# Designing a minibinder for the small subunit of phosphomevalonate dehydratase

How does a small protein hold on to a surface that is part oil and part polar? On the small subunit of phosphomevalonate dehydratase from Methanocaldococcus jannaschii, the site spans helices, a strand and loops, with nonpolar side chains lying among hydroxyls and charges. Covering it means displacing water without stranding those polar groups.

The target sequence: MELKGRSISKGIIEGIAIVSKKPFSFLGGVDEEGNIIDKDSDLYGQSLKGKIFVFPYGRGSTVGSYVIYGLAKRGILKGIVNKECEPIVATGAILGGIPLVDKIDIEEIKTGDRIVVDGNTGVVKILNK

The starting binder, 89 residues long: GMIEEIYERLKELLGDNFELNVFEDSPDNVYVLFDVEVTPEQAEKIEELLEEDADVDVKLFLMSNGTAAILVNEKFARKVLEIIEEVFQ

Predicted structure:
Amino acid sequence: MELKGRSISKGIIEGIAIVSKKPFSFLGGVDEEGNIIDKDSDLYGQSLKGKIFVFPYGRGSTVGSYVIYGLAKRGILKGIVNKECEPIVATGAILGGIPLVDKIDIEEIKTGDRIVVDGNTGVVKILNK
Amino acid sequence: GMIEEIYERLKELLGDNFELNVFEDSPDNVYVLFDVEVTPEQAEKIEELLEEDADVDVKLFLMSNGTAAILVNEKFARKVLEIIEEVFQ
């Protein structure tokens, strides 16, 4: 299945999706190792490590951009897919050099799906499950 | 420098109705985020003018709170300022 959206941050990555149905704040929501520590998150106790993170949109201040940047530079966060990206998440992905595509119907993606995020074309492919 | 000049011109034009943020990975990878309070008409004009300049790699976010957020590499920041000045003149 192929989903067409908007390219925000260039690059291409194939990986396993982890999906939140709720908005996410990186500042206070995730630790340095990618563990989700916000008890109000639907992913509380899970890890972003090695994953493509799929969520509706981000919240928070410019500090959240540097949290994303750090996770990307350490190779923990591999890519992002959003329903509608906001400037803080976009900035973090671009600075950190990980692909980001938004304007995607993220309800089509489930945690554990193998997906390809093509940040050069704005295409997200859901590979055969 | 250039960012200070941009801030001063925005302050003169917009008063307190904007924010300017700078994000740096390295000296060659620096991004500027313009957050500008806009009417729907101003937002449409900004979007139109940004689309006319195909050389500028820009990300535009039209926020529900009446803000246009414009994210660019710093080398295009002066061009974005010029577009904002045209819209608010």
């Amino acid at each position: 299945m192929e989903l067409k959206g908007r390219s925000i941050s260039k690059g291409i990555i194939e990986g396993i999706a982890i999906v939140s149905k709720k908005p996410f704040s990186f500042l206070g929501g995730v630790d340095e190792e990618g563990n989700i520590i916000d008890k109000d998150s639907d992913l509380y106790g899970q890890s972003l490590k090695g994953k493509i993170f799929v969520f509706p949109y981000g919240r928070g201040s410019t500090v959240g951009s540097y949290v994303i940047y750090g996770l990307a530079k350490r190779g923990i966060l591999k890519g992002i897919v959003n329903k509608e990206c906001e400037p803080i998440v976009a900035t973090g992905a671009i600075l950190g050099g990980i692909p980001l595509v938004d304007k995607i119907d993220i309800e089509e993606i489930k945690t554990g799906d193998r997906i390809v995020v093509d940040g050069n074309t704005g295409v997200v492919k859901i590979l055969n499950k | 420098g250039m960012i200070e000049e941009i801030y001063e011109r925005l302050k003169e034009l917009l008063g307190d109705n904007f924010e300017l943020n700078v994000f740096e990975d390295s000296p060659d990878n620096v991004y500027v985020l313009f957050d500008v309070e806009v009417t729907p008409e101003q937002a449409e004009k900004i979007e139109e003018l940004l689309e006319e300049d195909a050389d500028v790699d820009v990300k535009l976010f039209l926020m529900s709170n009446g803000t246009a957020a414009i994210l660019v590499n710093e080398k295009f920041a002066r061009k974005v300022l010029e577009i904002i000045e045209e819209v608010f003149q």

All structures and binding changes here are computed predictions, not observations.

The binder starts with four strands facing the target. Each variant makes substitutions in the running best, initially this starting binder, and is compared with it.

1. Problem: What is the verdict on phenylalanine 61 to lysine plus alanine 69 to valine? Solution: Strongly detrimental to predicted binding. On binder strand 3, Phe61 lies against the target's Ile8, Cys85, Glu86, Pro87 and Ala90. Lysine finds no lasting partner there and the binder shifts, while valine on strand 4 keeps alanine's contact with target Pro87. Trading a ring for a charge is the likelier cause, though the substitutions are not separated.

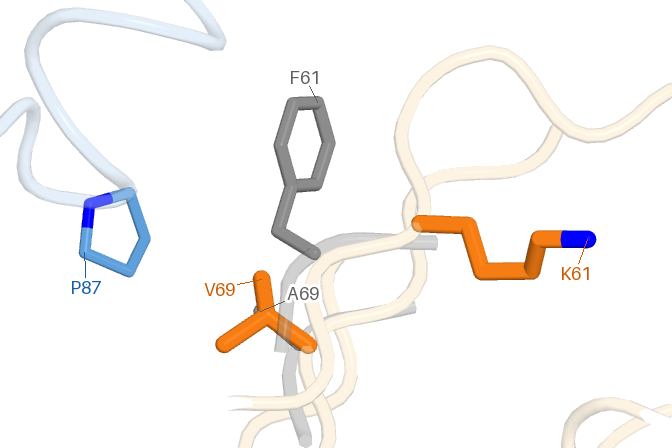
Phenylalanine 61 to lysine and alanine 69 to valine near target Pro87, with the old binder overlaid on the new pose, old side chains gray, new ones orange and target residues blue. The close-ups each come from a single predicted structure, whose polar contacts are dashed; only those that persist from model to model count as bonds in the text.

2. Problem: Would methionine 63 to tyrosine be preferred over the running best? Solution: No, the running best is predicted to bind better. Either side chain reaches target Pro87 from strand 3, but with tyrosine the binder's Asn21, Phe23 and Phe61 lose the target's Thr62, Leu95 and Ile8, respectively. The bulkier, stiffer ring may disturb the fit elsewhere.

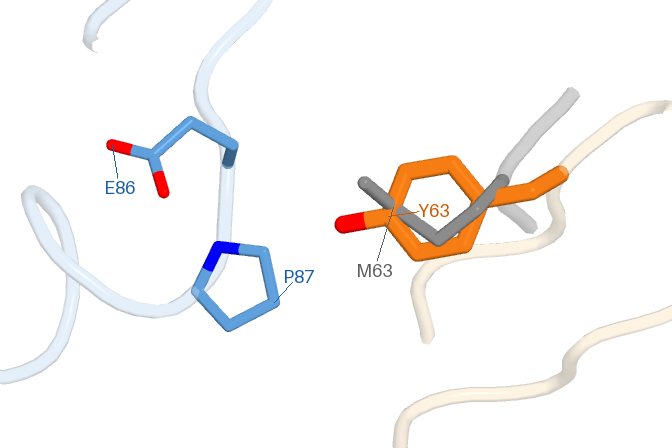
Methionine 63 to tyrosine beside target Glu86 and Pro87.

3. Problem: Does the phenylalanine 23 to leucine variant gain or lose affinity? Solution: It loses predicted affinity. From binder strand 1, Phe23 spreads across the target's helical residues Thr62, Ser65, Tyr66, Thr91 and Leu95. Leucine keeps only Tyr66 and Thr91 of that patch, suggesting that being nonpolar is not enough and the breadth of the ring matters.

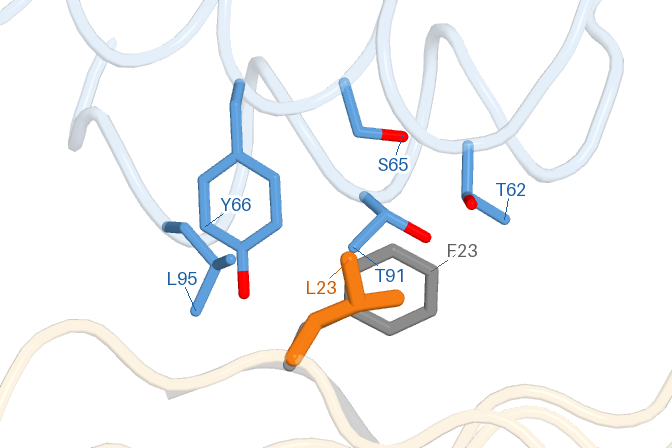
Phenylalanine 23 to leucine among target Thr62, Ser65, Tyr66, Thr91 and Leu95.

4. Problem: Is a variant with phenylalanine 23 to glutamine, aspartate 25 to tyrosine, phenylalanine 61 to arginine and leucine 71 to threonine at least as good as the running best? Solution: No, its predicted binding falls far short. No reliable bound arrangement emerges. Both phenylalanines give way to polar residues, as does binder Leu71, which rests on target Ala90 and Thr91 from strand 4. Losing so much nonpolar surface is a plausible cause, but no single substitution can be blamed.

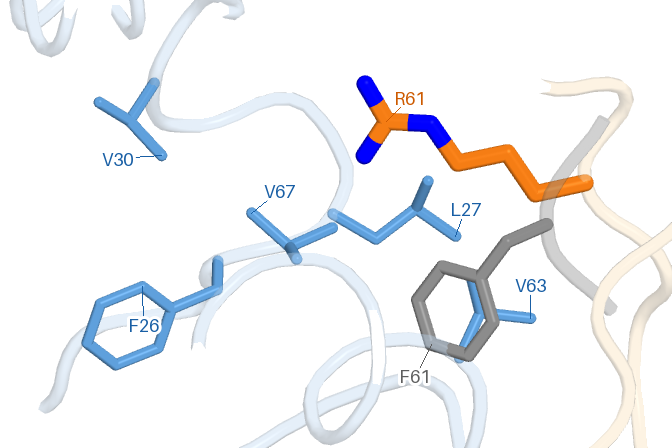
Phenylalanine 61 to arginine, overlaid in the new pose, with target Phe26, Leu27, Val30, Val63 and Val67.

5. Problem: Which way does binding move with tyrosine 31 to leucine? Solution: Downward: modelled binding deteriorates. Binder Tyr31, on strand 2, touches target Ile94 and Leu95, whereas leucine makes no stable contact in this variant. Binder Phe34 picks up target Thr62, Pro87 and Ile88, but the backbone hydrogen bond between binder Glu24 and target Tyr66 disappears. The interface seems to rearrange at a net cost.

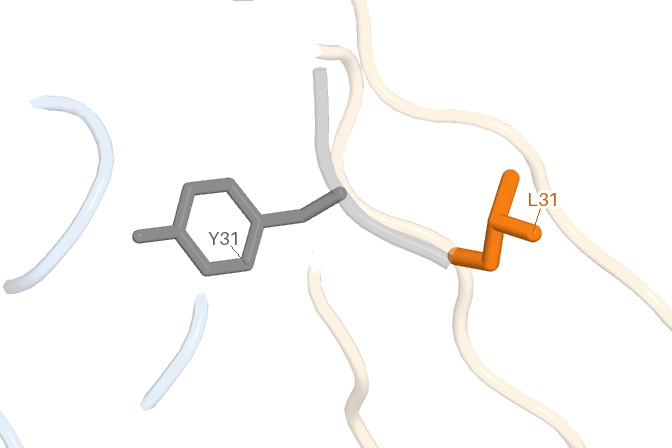
Tyrosine 31 to leucine, with the old binder overlaid on the new pose.

6. Problem: If we introduce aspartate 25 to tyrosine, asparagine 29 to valine, lysine 59 to tryptophan and alanine 69 to tryptophan, does binding go down? Solution: Yes, it is predicted to drop. The new rings all find partners: binder Tyr25 lies on the target's helices and hydrogen-bonds to its Ser65, Trp59 meets target Ile94, and Trp69 covers target Cys85, Glu86 and Pro87. Binder Val29 holds nothing. Gone are the salt bridge to target Lys73, the hydrogen bond to target Ser7 and binder Phe61's contact with target Ala90. Added bulk apparently fails to repay what it displaces.

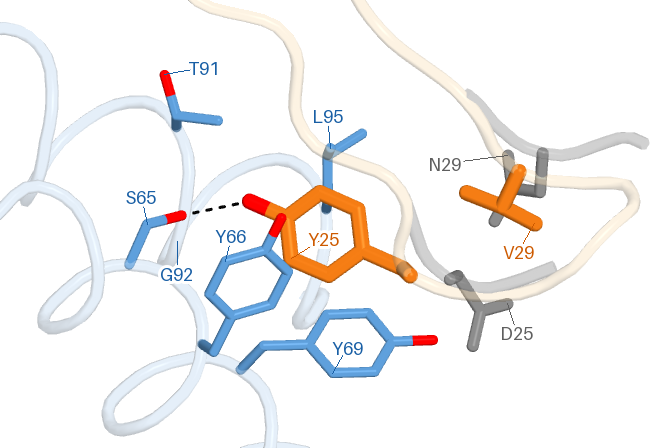
Aspartate 25 to tyrosine and asparagine 29 to valine, overlaid in the new pose, near target Ser65, Tyr66, Tyr69, Thr91 and Leu95.

7. Problem: What is the verdict on glutamate 24 to aspartate plus leucine 60 to aspartate? Solution: Highly detrimental, by prediction. Binder Glu24 and Leu60, on strands 1 and 3, make backbone hydrogen bonds to target Tyr66 and Arg6, and the variant cannot be placed with confidence. Such bonds need no particular side chain, but aspartate is a poor strand former and may unsettle the backbone that makes them.

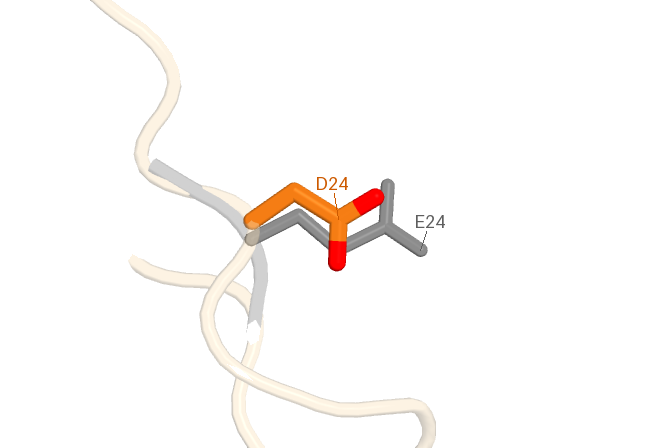
Glutamate 24 to aspartate, with the old binder overlaid on the new pose.

8. Problem: Would a variant with phenylalanine 23 to valine, leucine 33 to lysine, phenylalanine 61 to leucine and methionine 63 to alanine be preferred? Solution: No, the running best is expected to bind far better. Three side chains shrink, and a charge replaces binder Leu33, which leans on target Pro87 from strand 2. The resulting complex is too uncertain to read contacts from, perhaps because too little nonpolar surface remains.

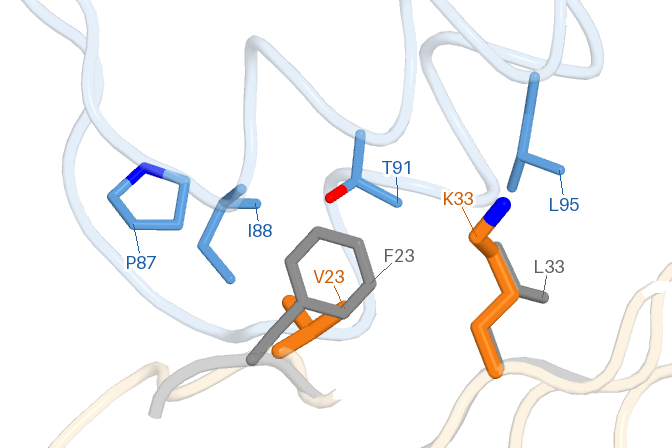
Phenylalanine 23 to valine and leucine 33 to lysine, overlaid in the new pose, with target Pro87, Ile88, Thr91 and Leu95.

9. Problem: Does aspartate 25 to alanine plus methionine 63 to glutamate gain or lose affinity? Solution: It gains predicted affinity and becomes the running best. On strand 1, binder Asp25 has a hydrogen bond to target Tyr69 and a salt bridge to target Lys73. Alanine gives up both and nestles against the target's Tyr69 and Leu95, while binder Asn29 now rests on that leucine and hydrogen-bonds to its backbone. Binder Glu63 only grazes target Pro87. A closer fit may outweigh the lost polar pairings, but either substitution could be responsible.

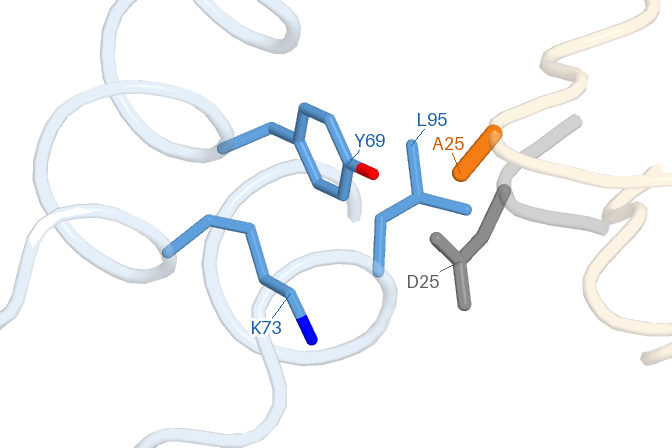
Aspartate 25 to alanine beside target Tyr69, Lys73 and Leu95.

10. Problem: Does alanine 25 to aspartate plus tyrosine 31 to leucine at least match the new running best? Solution: No, it is predicted to miss by a wide margin. The restored aspartate touches target Leu95 without recovering its salt bridge, and binder Asn29 loses its new hydrogen bond. As in variant 5, binder Leu31 lets go of target Ile94 and the backbone bond to target Tyr66 breaks, suggesting a similar rearrangement.

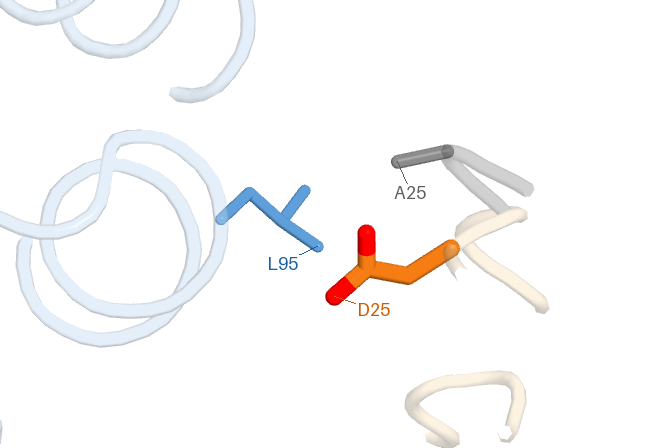
Alanine 25 to aspartate, overlaid in the new pose, beside target Leu95.

11. Problem: In which direction does phenylalanine 61 to glycine take binding? Solution: Steeply downward, as computed. With no side chain, this position abandons the patch between target Ile8 and Ala90. The binder shifts, and its Phe23 trades target Thr62 and Thr91 for Tyr69 and Leu95. The missing ring therefore seems to help position the whole interface.

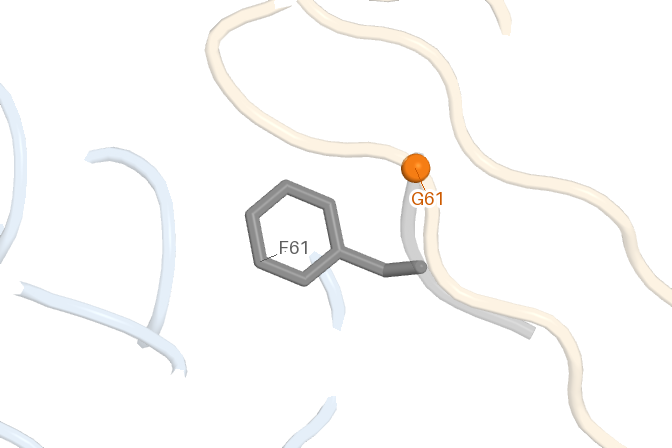
Phenylalanine 61 to glycine, with the old binder overlaid on the new pose.

12. Problem: If we introduce valine 58 to alanine, does binding go down? Solution: No, predicted binding goes up, and the substitution joins the running best. Neither residue at this binder loop position makes a lasting contact with the target, so the contacts do not explain the gain.

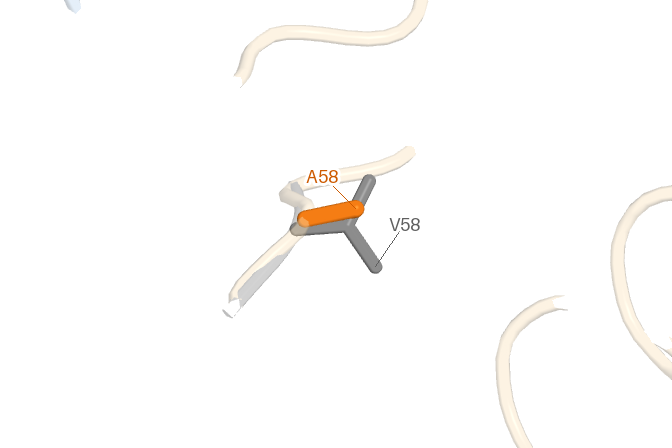
Valine 58 to alanine in the binder.

13. Problem: What is the verdict on tyrosine 31 to leucine, threonine 39 to asparagine, aspartate 53 to asparagine and alanine 69 to serine? Solution: Beneficial in the prediction, and all four are carried forward. Binder Tyr31 by now touches only target Ile94, whereas leucine settles against the target's Thr91, Ile94 and Leu95, good company for a branched nonpolar side chain. Binder loop positions 39 and 53 have no stable contacts, and position 69 still just brushes target Pro87. The same leucine appears in the poorer variants 5 and 10, so its fit seems to depend on the surrounding sequence, and it cannot take sole credit.

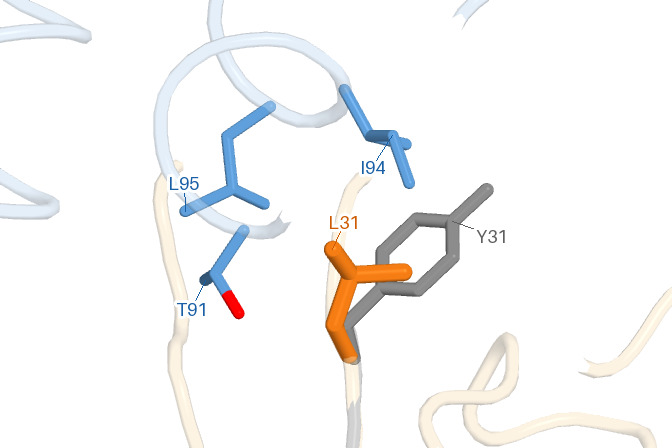
Tyrosine 31 to leucine beside target Thr91, Ile94 and Leu95.

14. Problem: Would phenylalanine 61 to isoleucine be preferred for engaging the target? Solution: No, the running best has much stronger predicted binding. Of the ring's partners, isoleucine retains only target Pro87, and binder Lys59 loses its hydrogen bond to the backbone of target Ser7. A shorter, branched side chain apparently cannot bridge the target's strand and helix.

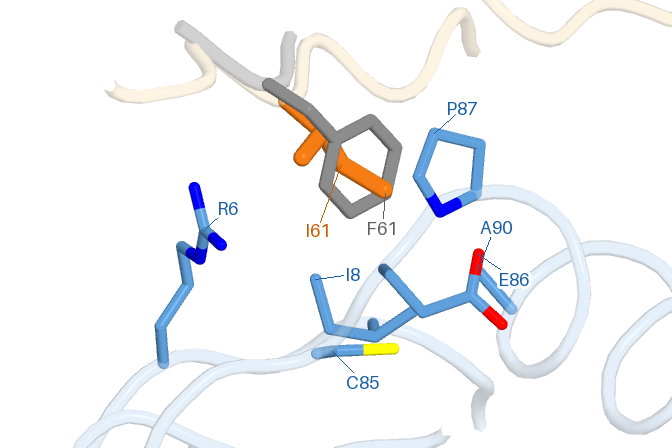
Phenylalanine 61 to isoleucine among target Arg6, Ile8, Cys85, Glu86, Pro87 and Ala90.

15. Problem: Is affinity gained or lost with leucine 31 to histidine, aspartate 57 to tyrosine, lysine 59 to leucine and phenylalanine 61 to arginine? Solution: A great deal of predicted affinity is lost. The substitutions remove the salt bridge from binder loop residue Asp57 to target Lys10, replace the lysine that bonds to target Ser7, and turn two nonpolar contacts polar. With no trustworthy structure for the complex, their shares of the loss are unknown.

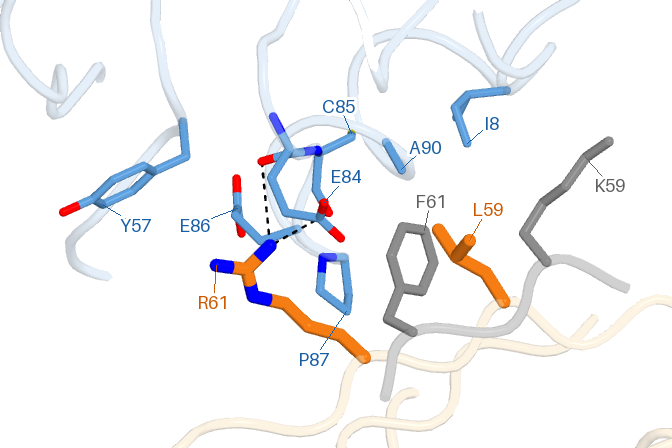
Phenylalanine 61 to arginine and lysine 59 to leucine, with target residues including Ile8, Cys85, Glu86, Pro87 and Ala90.

16. Problem: We need a binder at least as good as the running best, so does phenylalanine 61 to tyrosine clear that bar? Solution: No, it falls far short in the prediction. One added hydroxyl leaves the binder without a convincing placement. The space among target Ile8, Cys85 and Ala90 may offer that group neither room nor a hydrogen-bond partner, though there are no dependable contacts to confirm this.

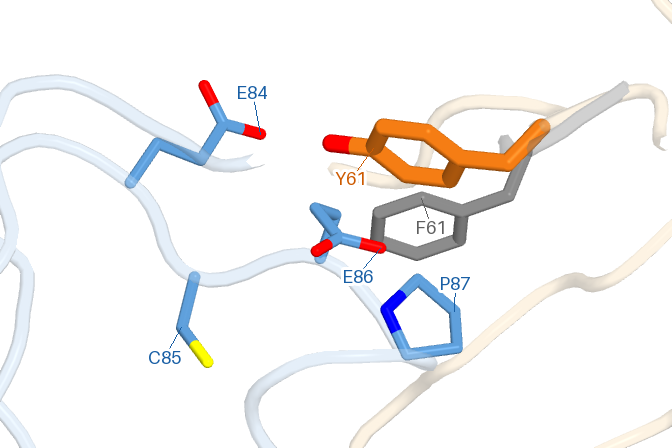
Phenylalanine 61 to tyrosine, overlaid in the new pose, near target Glu84, Cys85, Glu86 and Pro87.

17. Problem: Which way does binding go with lysine 59 to glutamine plus leucine 60 to aspartate? Solution: Sharply downward, as modelled. In the running best, these strand 3 residues hydrogen-bond to target Ser7 and Arg6, while the variant's position on the target is uncertain. Aspartate at binder position 60 also features in variant 7, making it a suspect, but it is not isolated in either case.

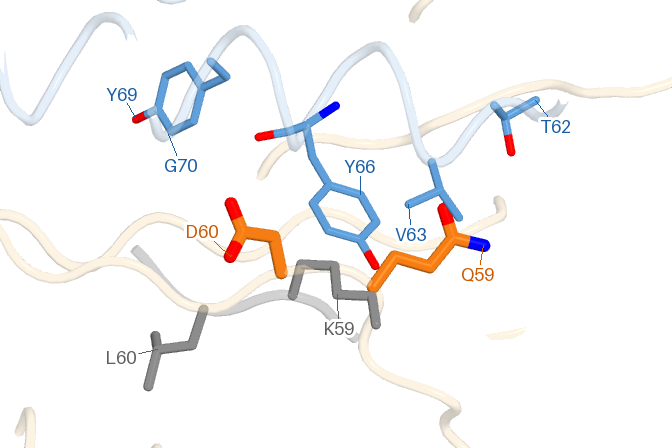
Lysine 59 to glutamine and leucine 60 to aspartate, overlaid in the new pose, with target Thr62, Val63, Tyr66, Tyr69 and Gly70.

18. Problem: If we introduce phenylalanine 23 to glutamine, does binding go down? Solution: Yes, predicted binding drops. Glutamine keeps target Thr91 but loses Thr62, Ser65 and Tyr66. Binder Glu24 also loses its backbone bond to target Tyr66, and binder Leu71 parts from target Thr91. A flexible polar chain seems a poor substitute for a broad ring that may also steady its neighbours.

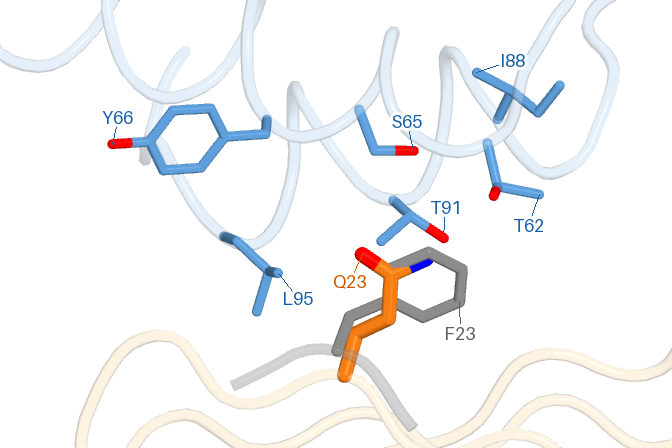
Phenylalanine 23 to glutamine among target Thr62, Ser65, Tyr66, Ile88, Thr91 and Leu95.

The overall best is variant 13, which is predicted to bind far better than the starting binder and has a confidently modelled interface. It carries Ala25 and Glu63 from variant 9, Ala58 from variant 12, and its own Leu31, Asn39, Asn53 and Ser69.

The final sequence: GMIEEIYERLKELLGDNFELNVFEASPDNVLVLFDVEVNPEQAEKIEELLEENADVDAKLFLESNGTASILVNEKFARKVLEIIEEVFQ

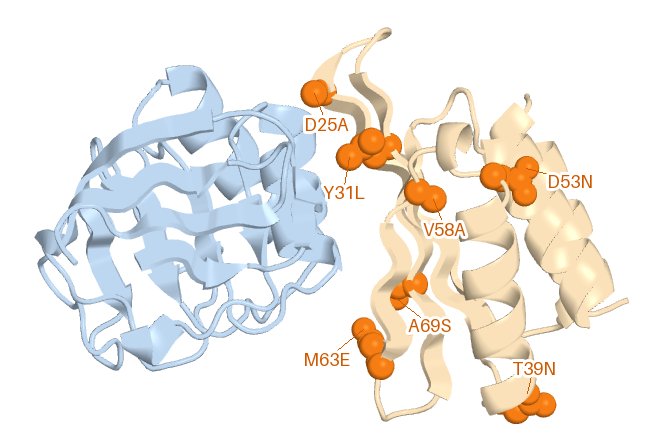
The whole final complex, with the target pale blue, the binder pale orange and side chains that differ from the start as orange spheres.

What does this target want from a binder? Above all, the predictions favor two phenylalanines. Binder Phe61 spans the target's Ile8, Cys85, Glu86, Pro87 and Ala90, and glycine, isoleucine and even tyrosine each fare far worse there. Binder Phe23 covers the target's Thr62, Ser65, Tyr66 and Thr91, where leucine and glutamine are both poorer.

Around these rings, the favored design places nonpolar side chains at binder positions 25, 31, 33 and 71. Alanine at 25 and leucine at 31 arrive alongside other substitutions, and that leucine's fit appears to depend on context. Polar links complete the interface: binder Glu24, Asn29, Lys59 and Leu60 make hydrogen bonds involving backbone atoms with target Tyr66, Leu95, Ser7 and Arg6, respectively, and binder Asp57 pairs with target Lys10. Alanine at binder position 58 is favored for reasons the contacts do not reveal.

The predictions argue against shrinking either phenylalanine or making it polar, against tyrosine at binder position 63 and, less certainly, against aspartate at 60 or several new bulky rings at once. They also allow giving up the salt bridge to target Lys73, which suggests that the fit of the whole face matters more than keeping every charge pair.